# Review of a minibinder against the regulatory protein ArsR

The starting design is a helical minibinder of 93 residues that rests its first two helices against the regulatory protein ArsR.

Target sequence: MDAITLLKCLGDSTRLRILLLTLEESELCVCELVEALELSQPKISRHLALMKTANLLNDRRQGQWIHYRINDALPKWALNIIDNAAEGYQEELAFDKARLAKMGDRPERVIKCCNND

Starting design: SLLTRNNQVILYYWFKYQVARFKRQVEKGGESPELLKEKKKVLRNGVTAIAMAEGKEDKLAKKLREEVKKAKTAEELLKIAEKILKKLKEIAQ

Predicted structure:
């Protein structure tokens, strides 16, 4: 991970929203992101692929859904940049957070969402 | 338990990352009332994850919930957070 790669990834509003929601929730599935962002699954999946290639996210597959989490091997300087970006983007993120909140909170949402066998 | 093994792993990593983020925010001088309110909510949700795994009458979950309620500083909350994280790790193993 280098600073240019991180900043290029963060310089897109969709990827920034995905990253910051995932930071706050630690792990999100594709269905949660579709609900929160009100964007099509193919569009979200394309951005997730770019973020995975940049080593910002790790994924795992369960059934027909993919779950994404923040890469916990990210260096402290990268996590600090992401945290500062979160502080500066809270008002813009508020609608996404409100839509996500309609699905419930953790831990209860974990049982309900994207848990198809 | 109300949680599958996969759910338990998800909740452990969720809380681990939340604790790591809280530590970074405190290191940057964070102890505002707004931050403490936010982190109390995170910790309450972590305790609920313990209760979902162990049972809603779990004595540890009840004790930790009261500790979160009474905490007044980031240092106190971080000590409680480590207890919650340790238990969630045990549950997820």
């Amino acid at each position: 991970m280098d600073a240019i790669t991180l900043l290029k990834c963060l310089g897109d509003s969709t990827r920034l929203r995905i990253l910051l929601l995932t930071l706050e929730e630690s792990e999100l599935c594709v269905c949660e992101l579709v609900e929160a962002l009100e964007l099509s699954q193919p569009k979200i999946s394309r951005h997730l692929a770019l973020m995975k290639t940049a080593n910002l996210l790790n994924d795992r597959r369960q059934g027909q859904w993919i779950h994404y989490r923040i890469n916990d091997a990210l260096p402290k300087w990268a996590l600090n940049i992401i945290d500062n970006a979160a502080e500066g983007y809270q008002e813009e993120l508020a609608f996404d957070k409100a839509r996500l909140a309609k699905m419930g909170d953790r831990p209860e949402r974990v049982i309900k969402c994207c848990n198809n066998d | 338990s109300l949680l599958t093994r996969n759910n338990q792993v998800i909740l452990y990593y969720w809380f681990k990352y939340q604790v790591a983020r809280f530590k970074r925010q405190v290191e940057k001088g964070g102890e505002s009332p707004e931050l403490l309110k936010e982190k109390k909510k995170v910790l309450r949700n972590g305790v609920t994850a313990i209760a979902m795994a162990e049972g809603k009458e779990d004595k540890l979950a009840k004790k930790l919930r009261e500790e979160v309620k009474k905490a007044k500083t980031a240092e106190e909350l971080l000590k409680i957070a480590e207890k919650i994280l340790k238990k969630l790790k045990e549950i997820a193993q």

On helix 1, binder N6 hydrogen-bonds to target Q62, while N7, I10 and L11 gather around target V110. Farther along, Y17 and Q18 meet target S26, R21 lies against target L23, and R24 forms a salt bridge with target D83. On helix 2, N45 hydrogen-bonds to the backbone of target R106, and T48, A49 and M52 cover target P107.

All structures and binding effects described here come from structure prediction, not from laboratory experiments. Each candidate is built from and compared with the template, the best design so far. Residues belong to the binder unless marked as the target's.

1. Y17A+A49K+M52W is computed to be unfavorable. In the template, Y17 touches target S26, and A49 and M52 both rest on target P107. The candidate has no reliable pose. Lysine and tryptophan may crowd the proline, but their effects cannot be separated from the loss of the tyrosine.

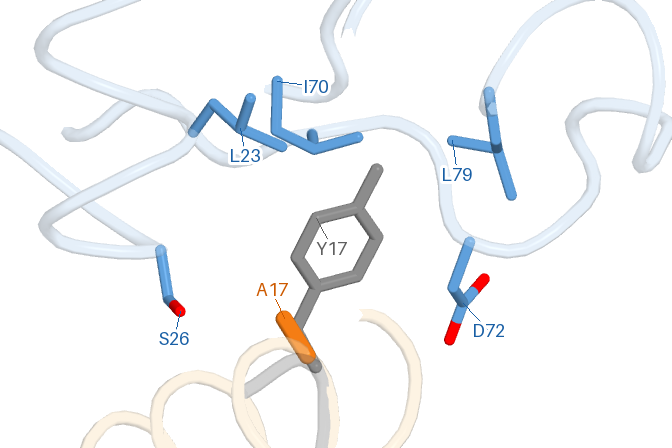
Y17A is laid onto the earlier pose near target L23 and S26, with the old side chain gray, the new one orange and target residues blue. Here and below, any dashes link polar atoms that lie close in one sampled model; a bond that most other predictions lack is treated as absent in the text.

2. N7H+N45K+M52Y is predicted to be strongly deleterious. The edits replace residues that contact target V110, the target R106 backbone and the patch around target P107. The model cannot place this binder with confidence, so no single edit can be blamed.

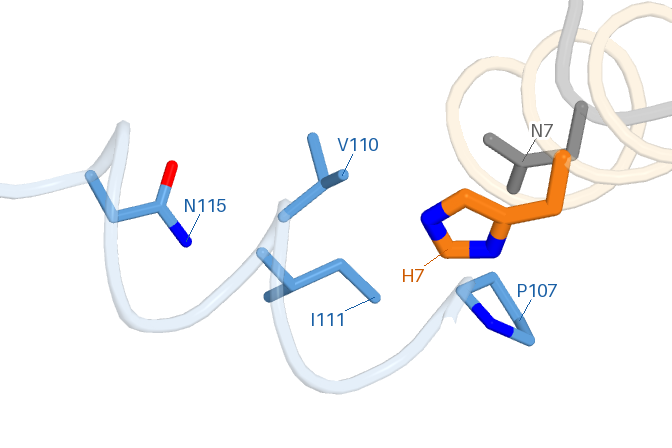
N7H is shown with target P107, V110 and I111.

3. Y17G+T48D+E66K is favored by the calculation and becomes the template. Glycine gives up most of the contact with target S26. D48 stays on target P107, despite the like charge of target E108 nearby, and position 66 on helix 3 remains off the interface. L11 gains contact with target R106, but the contacts do not clearly explain the improvement.

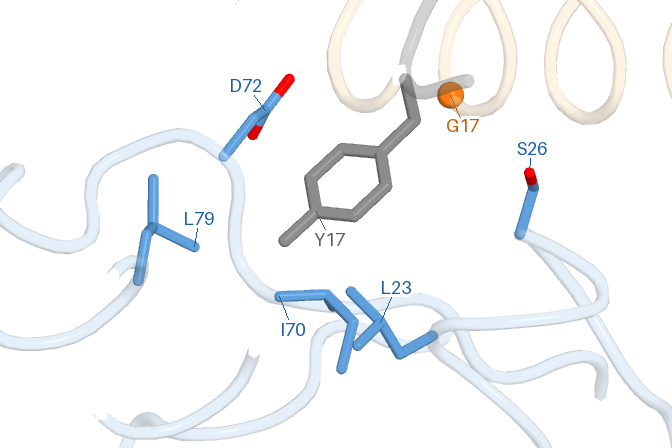
Y17G is shown with target L23, S26 and I70.

4. N6D+I10A+R21Q is predicted to be beneficial, and all three edits carry forward. D6 still lies against target Q62. Alanine largely withdraws from target Q62, H67 and V110, which isoleucine touches. Q21 trades packing against target L23 and E24 for a hydrogen bond to the target L23 backbone. K28 also switches from target N84 to a salt bridge with target D83, suggesting that helix 1 settles a little differently.

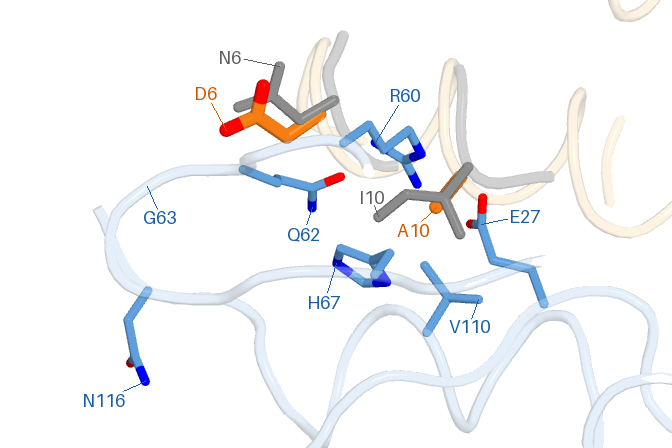
I10A and N6D are shown with target Q62, H67 and V110.

5. Q21R is computed to be favorable and joins the template. The restored arginine lies along target L23 and forms a salt bridge with target E24, while Q18 regains packing against target S26. A long, positive side chain appears to suit this adjoining leucine and glutamate. The previous gain therefore probably comes in spite of R21Q.

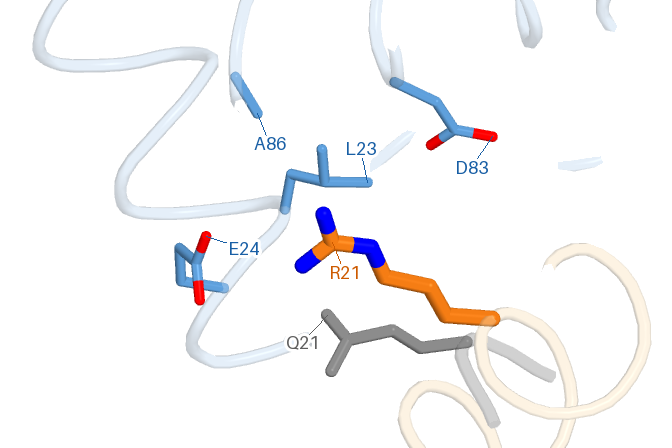
Q21R is shown with target L23 and E24.

6. D6Y+L11E+K28L is much less likely to bind, by the model. No dependable pose emerges. The edits replace a hydrogen-bonding partner of target Q62, put a charge where leucine meets nonpolar target P107 and V110, and remove a lysine paired with target D83. Any of these could contribute.

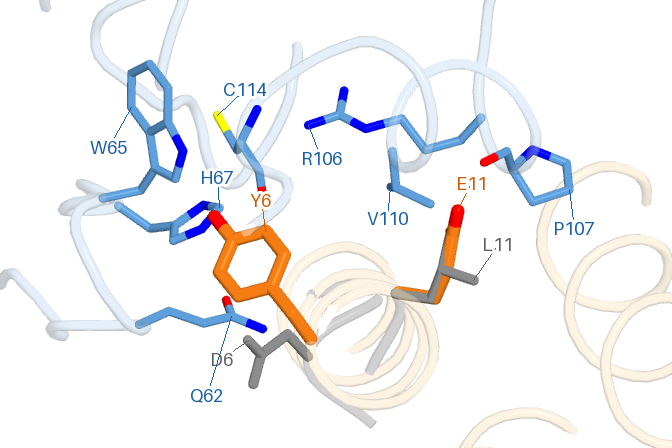
L11E and D6Y are laid onto the earlier pose near target Q62, P107 and V110.

7. N7H+A10I+N45G is disfavored by the calculation. H7 extends to target I111 and C114, and I10 reaches target Q62, H67 and C114 as well as V110. Glycine, however, loses the hydrogen bonds from N45 to target D105 and R106, and the R21 salt bridge disappears. The broader contact on helix 1 does not make a better design here.

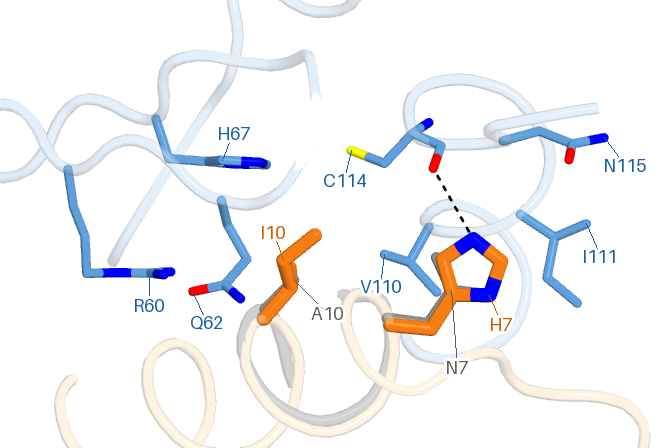
N7H and A10I are shown with target Q62, V110 and C114.

8. R21K is predicted to be deleterious. Lysine keeps the salt bridge with target E24 but loses the contact with target L23, and hydrogen bonds from N7 and W14 also lapse. Since both lysine and glutamine trail arginine, this position seems to need charge and packing together.

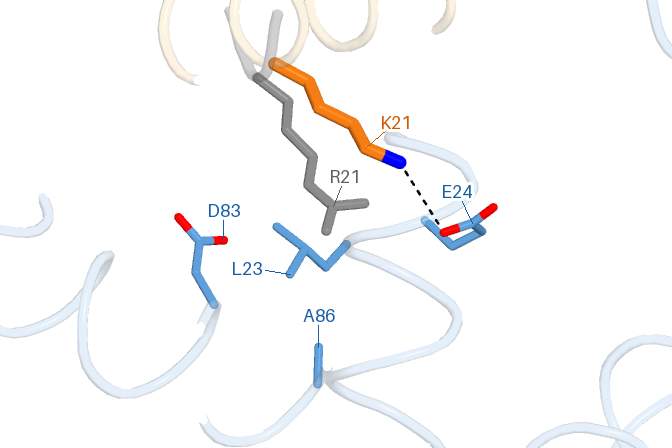
R21K is shown with target L23 and E24.

9. L11F+N45Y+D48E is computed to be highly unfavorable. All three edits enlarge side chains facing the target stretch from D105 to V110, and tyrosine replaces a compact hydrogen-bonding amide. Crowding is plausible, though the pose is too uncertain to show it.

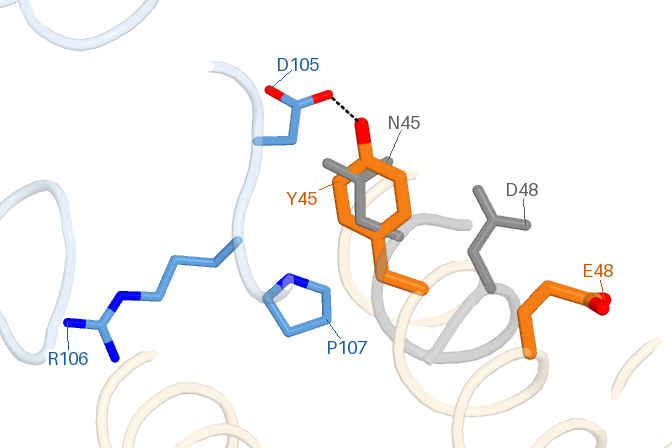
N45Y and D48E are shown with target D105, R106 and P107.

10. A10L+L11S+N45Q is strongly disfavored by the calculation. L10 contacts target R60, Q62 and H67 instead of V110, and S11 only grazes target P107. Q45 still touches target D105 and R106 but lacks the hydrogen bonds of the shorter asparagine. N7 also leaves target V110, so the cluster around that valine appears to come apart.

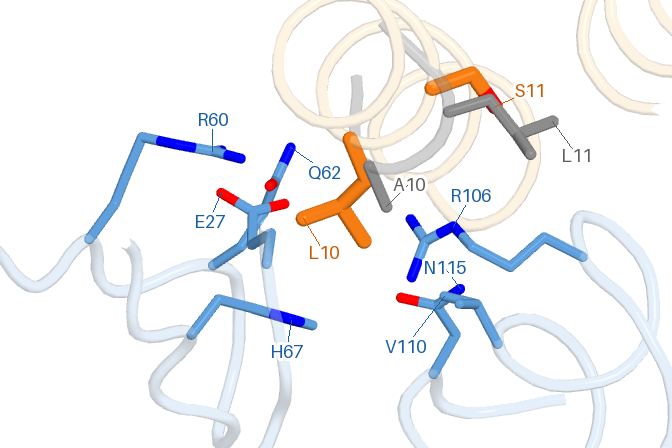
A10L and L11S are shown with target R60, Q62 and V110.

11. D6N is predicted to be neutral, and the template keeps D6. Both side chains touch and hydrogen-bond to target Q62, so the charge seems unimportant. Together with the reversal at position 21, this points to I10A as the useful edit in candidate 4, perhaps because a small side chain lets helix 1 seat more comfortably.

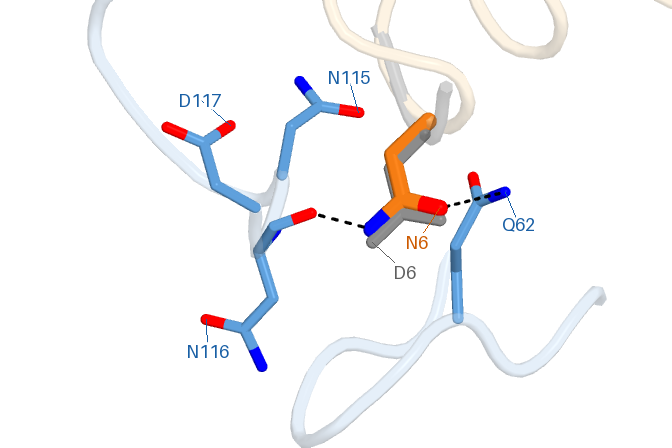
D6N is shown with target Q62 and N116.

12. D6T+L11M+G17E is far less likely to bind, by the model. The edits alter the partners of target Q62, P107 and V110 and add an acid beside target S26. Without a trustworthy pose, the contacts leave the cause unresolved.

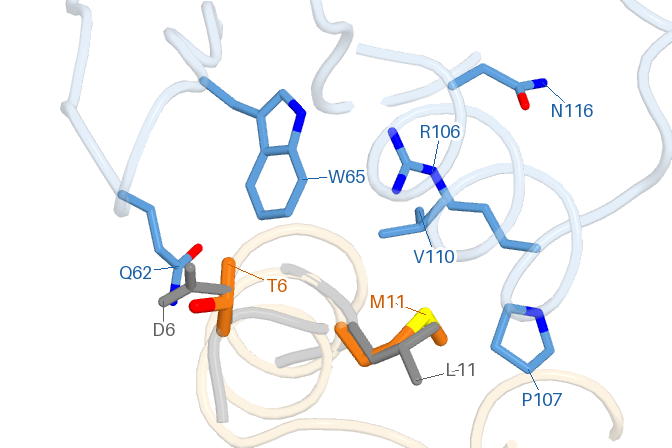
L11M and D6T are shown with target Q62, P107 and V110.

13. L2W+Q18L+D48L is predicted to be severely deleterious. The binder shifts, none of the new side chains holds a steady contact, and L3 and N7 lose target I111 and V110. Leucine cannot reproduce the side-chain hydrogen bonds of Q18 around target E24 and S26, a plausible cause that this combination does not isolate.

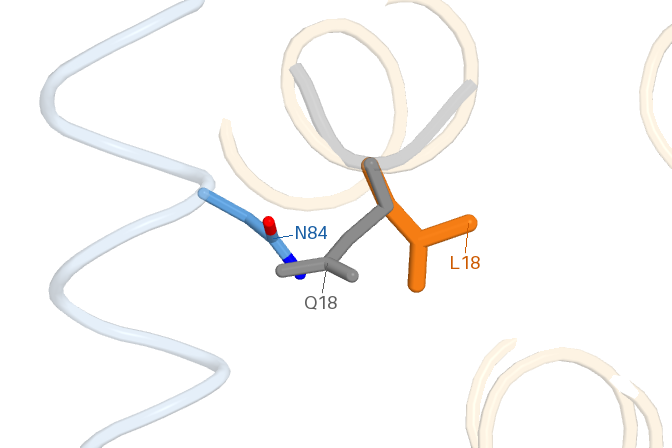
Q18L is shown near target N84, with the old binder laid onto the new pose.

14. L3E is computed to be unfavorable. Leucine in the opening loop rests against target I111, whereas glutamate finds no lasting partner. The hydrogen bond from N7 to target V110 and the contact of Y13 with target R69 also go. A nonpolar side chain probably helps secure this end of the binder.

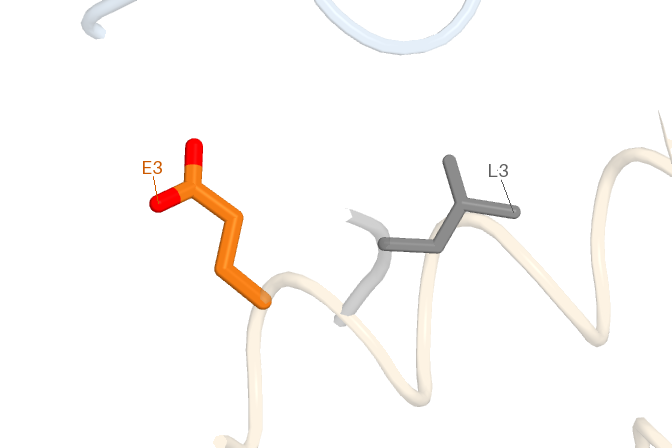
L3E is shown with the old binder laid onto the new pose.

15. D6L+N7S+A49L is heavily disfavored by the calculation. The binder's placement becomes uncertain. L6 offers no polar group to target Q62, S7 may be too short to reach the backbone of target V110, and L49 may crowd target P107.

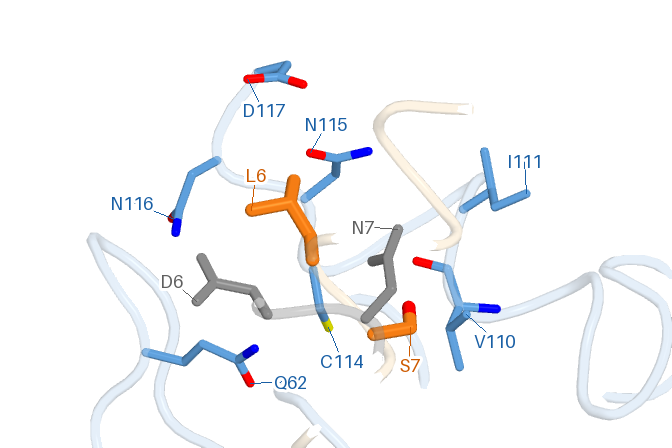
N7S and D6L are laid onto the earlier pose near target Q62 and V110.

16. L3G+D6E+L11D is predicted to be strongly deleterious. Two leucines that cover target I111, P107 and V110 are removed, and the partner of target Q62 is lengthened. Loss of nonpolar contact is a reasonable explanation, but there is no credible pose to check it against.

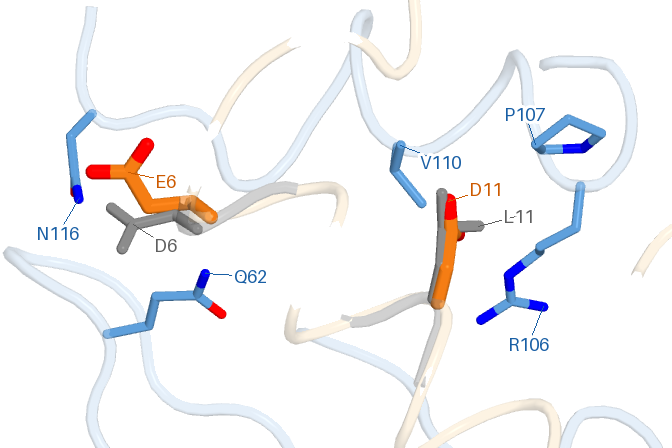
L11D and D6E are laid onto the earlier pose near target Q62, P107 and V110.

17. N7L+V9W+K28L is much less likely to bind, by the model. L7 touches target Q62 instead of hydrogen-bonding to target V110, and L28 cannot pair with target D83. Despite its size, W9 only brushes target R60, as valine does. Contacts from L3, L11 and R21 also drop away, suggesting that both ends of helix 1 loosen.

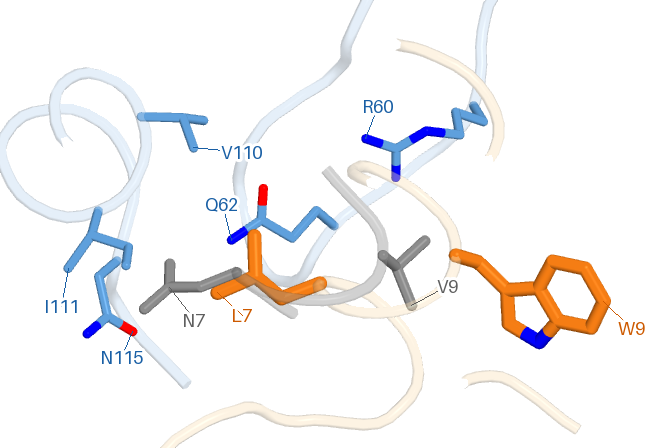
N7L and V9W are shown with target R60, Q62 and V110.

18. N7L+W14D+M52I is computed to be very unfavorable. L7 exchanges the hydrogen bond to target V110 for contact with target I111, C114 and N115, and I52 no longer reaches target E108. D14 gains a salt bridge with target R106, but N45 loses its hydrogen bonds to target D105 and R106. The new charge pair apparently cannot offset these losses.

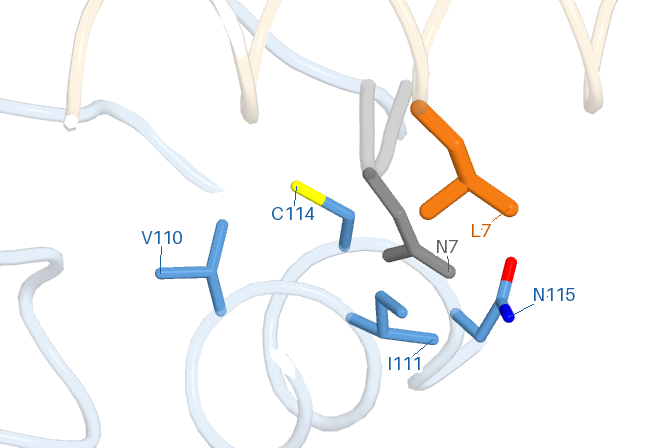
N7L is shown with target V110, I111, C114 and N115.

19. D6Y+L11Y+W14D is sharply disfavored by the calculation. Bulky rings replace the partners of target Q62, P107 and V110, while the tryptophan against target R106 is removed. A poor fit may be responsible, although the model settles on no clear arrangement.

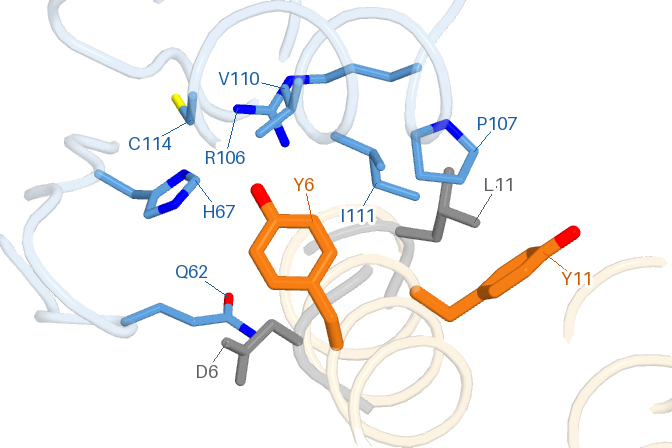
D6Y and L11Y are shown with target Q62, P107 and V110.

The best design overall is candidate 5, which differs from the start by N6D+I10A+Y17G+T48D+E66K. It is predicted to be far more favorable than the starting design, and its interface is modelled with confidence.

Final design: SLLTRDNQVALYYWFKGQVARFKRQVEKGGESPELLKEKKKVLRNGVDAIAMAEGKEDKLAKKLRKEVKKAKTAEELLKIAEKILKKLKEIAQ

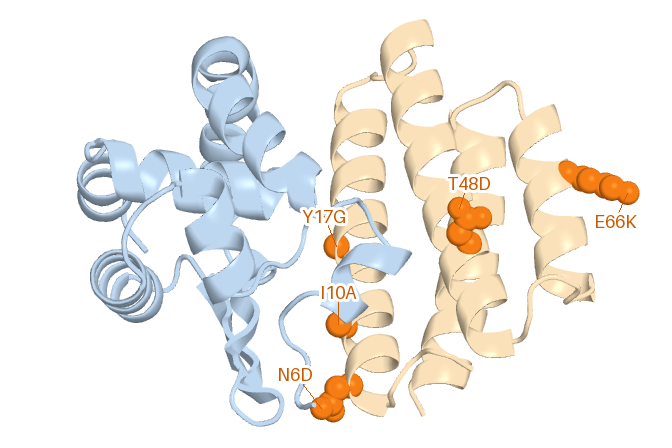
The final complex shows the target in pale blue, the binder in pale orange and the side chains changed from the start as orange spheres.

The predictions favor a binder that covers target P107, V110 and I111 with nonpolar side chains of modest size, here L3, L11, A49 and M52. Hydrogen bonds complete the fit: aspartate or asparagine at position 6 for target Q62, N7 for the target V110 backbone, Q18 for target E24 and S26, and N45 for target D105 and R106. W14 lies against target R106, while R21, R24, K28 and K41 supply positive charge for target E24, D83 and D105.

The clearest computed preferences are leucine over glutamate at position 3, alanine over isoleucine at 10, and arginine over lysine or glutamine at 21. G17, D48 and K66 are supported only as a group. The predictions also argue against replacing L11, stripping the amides from N7, Q18 and N45, or adding bulk around target P107, though that evidence comes entirely from combined edits.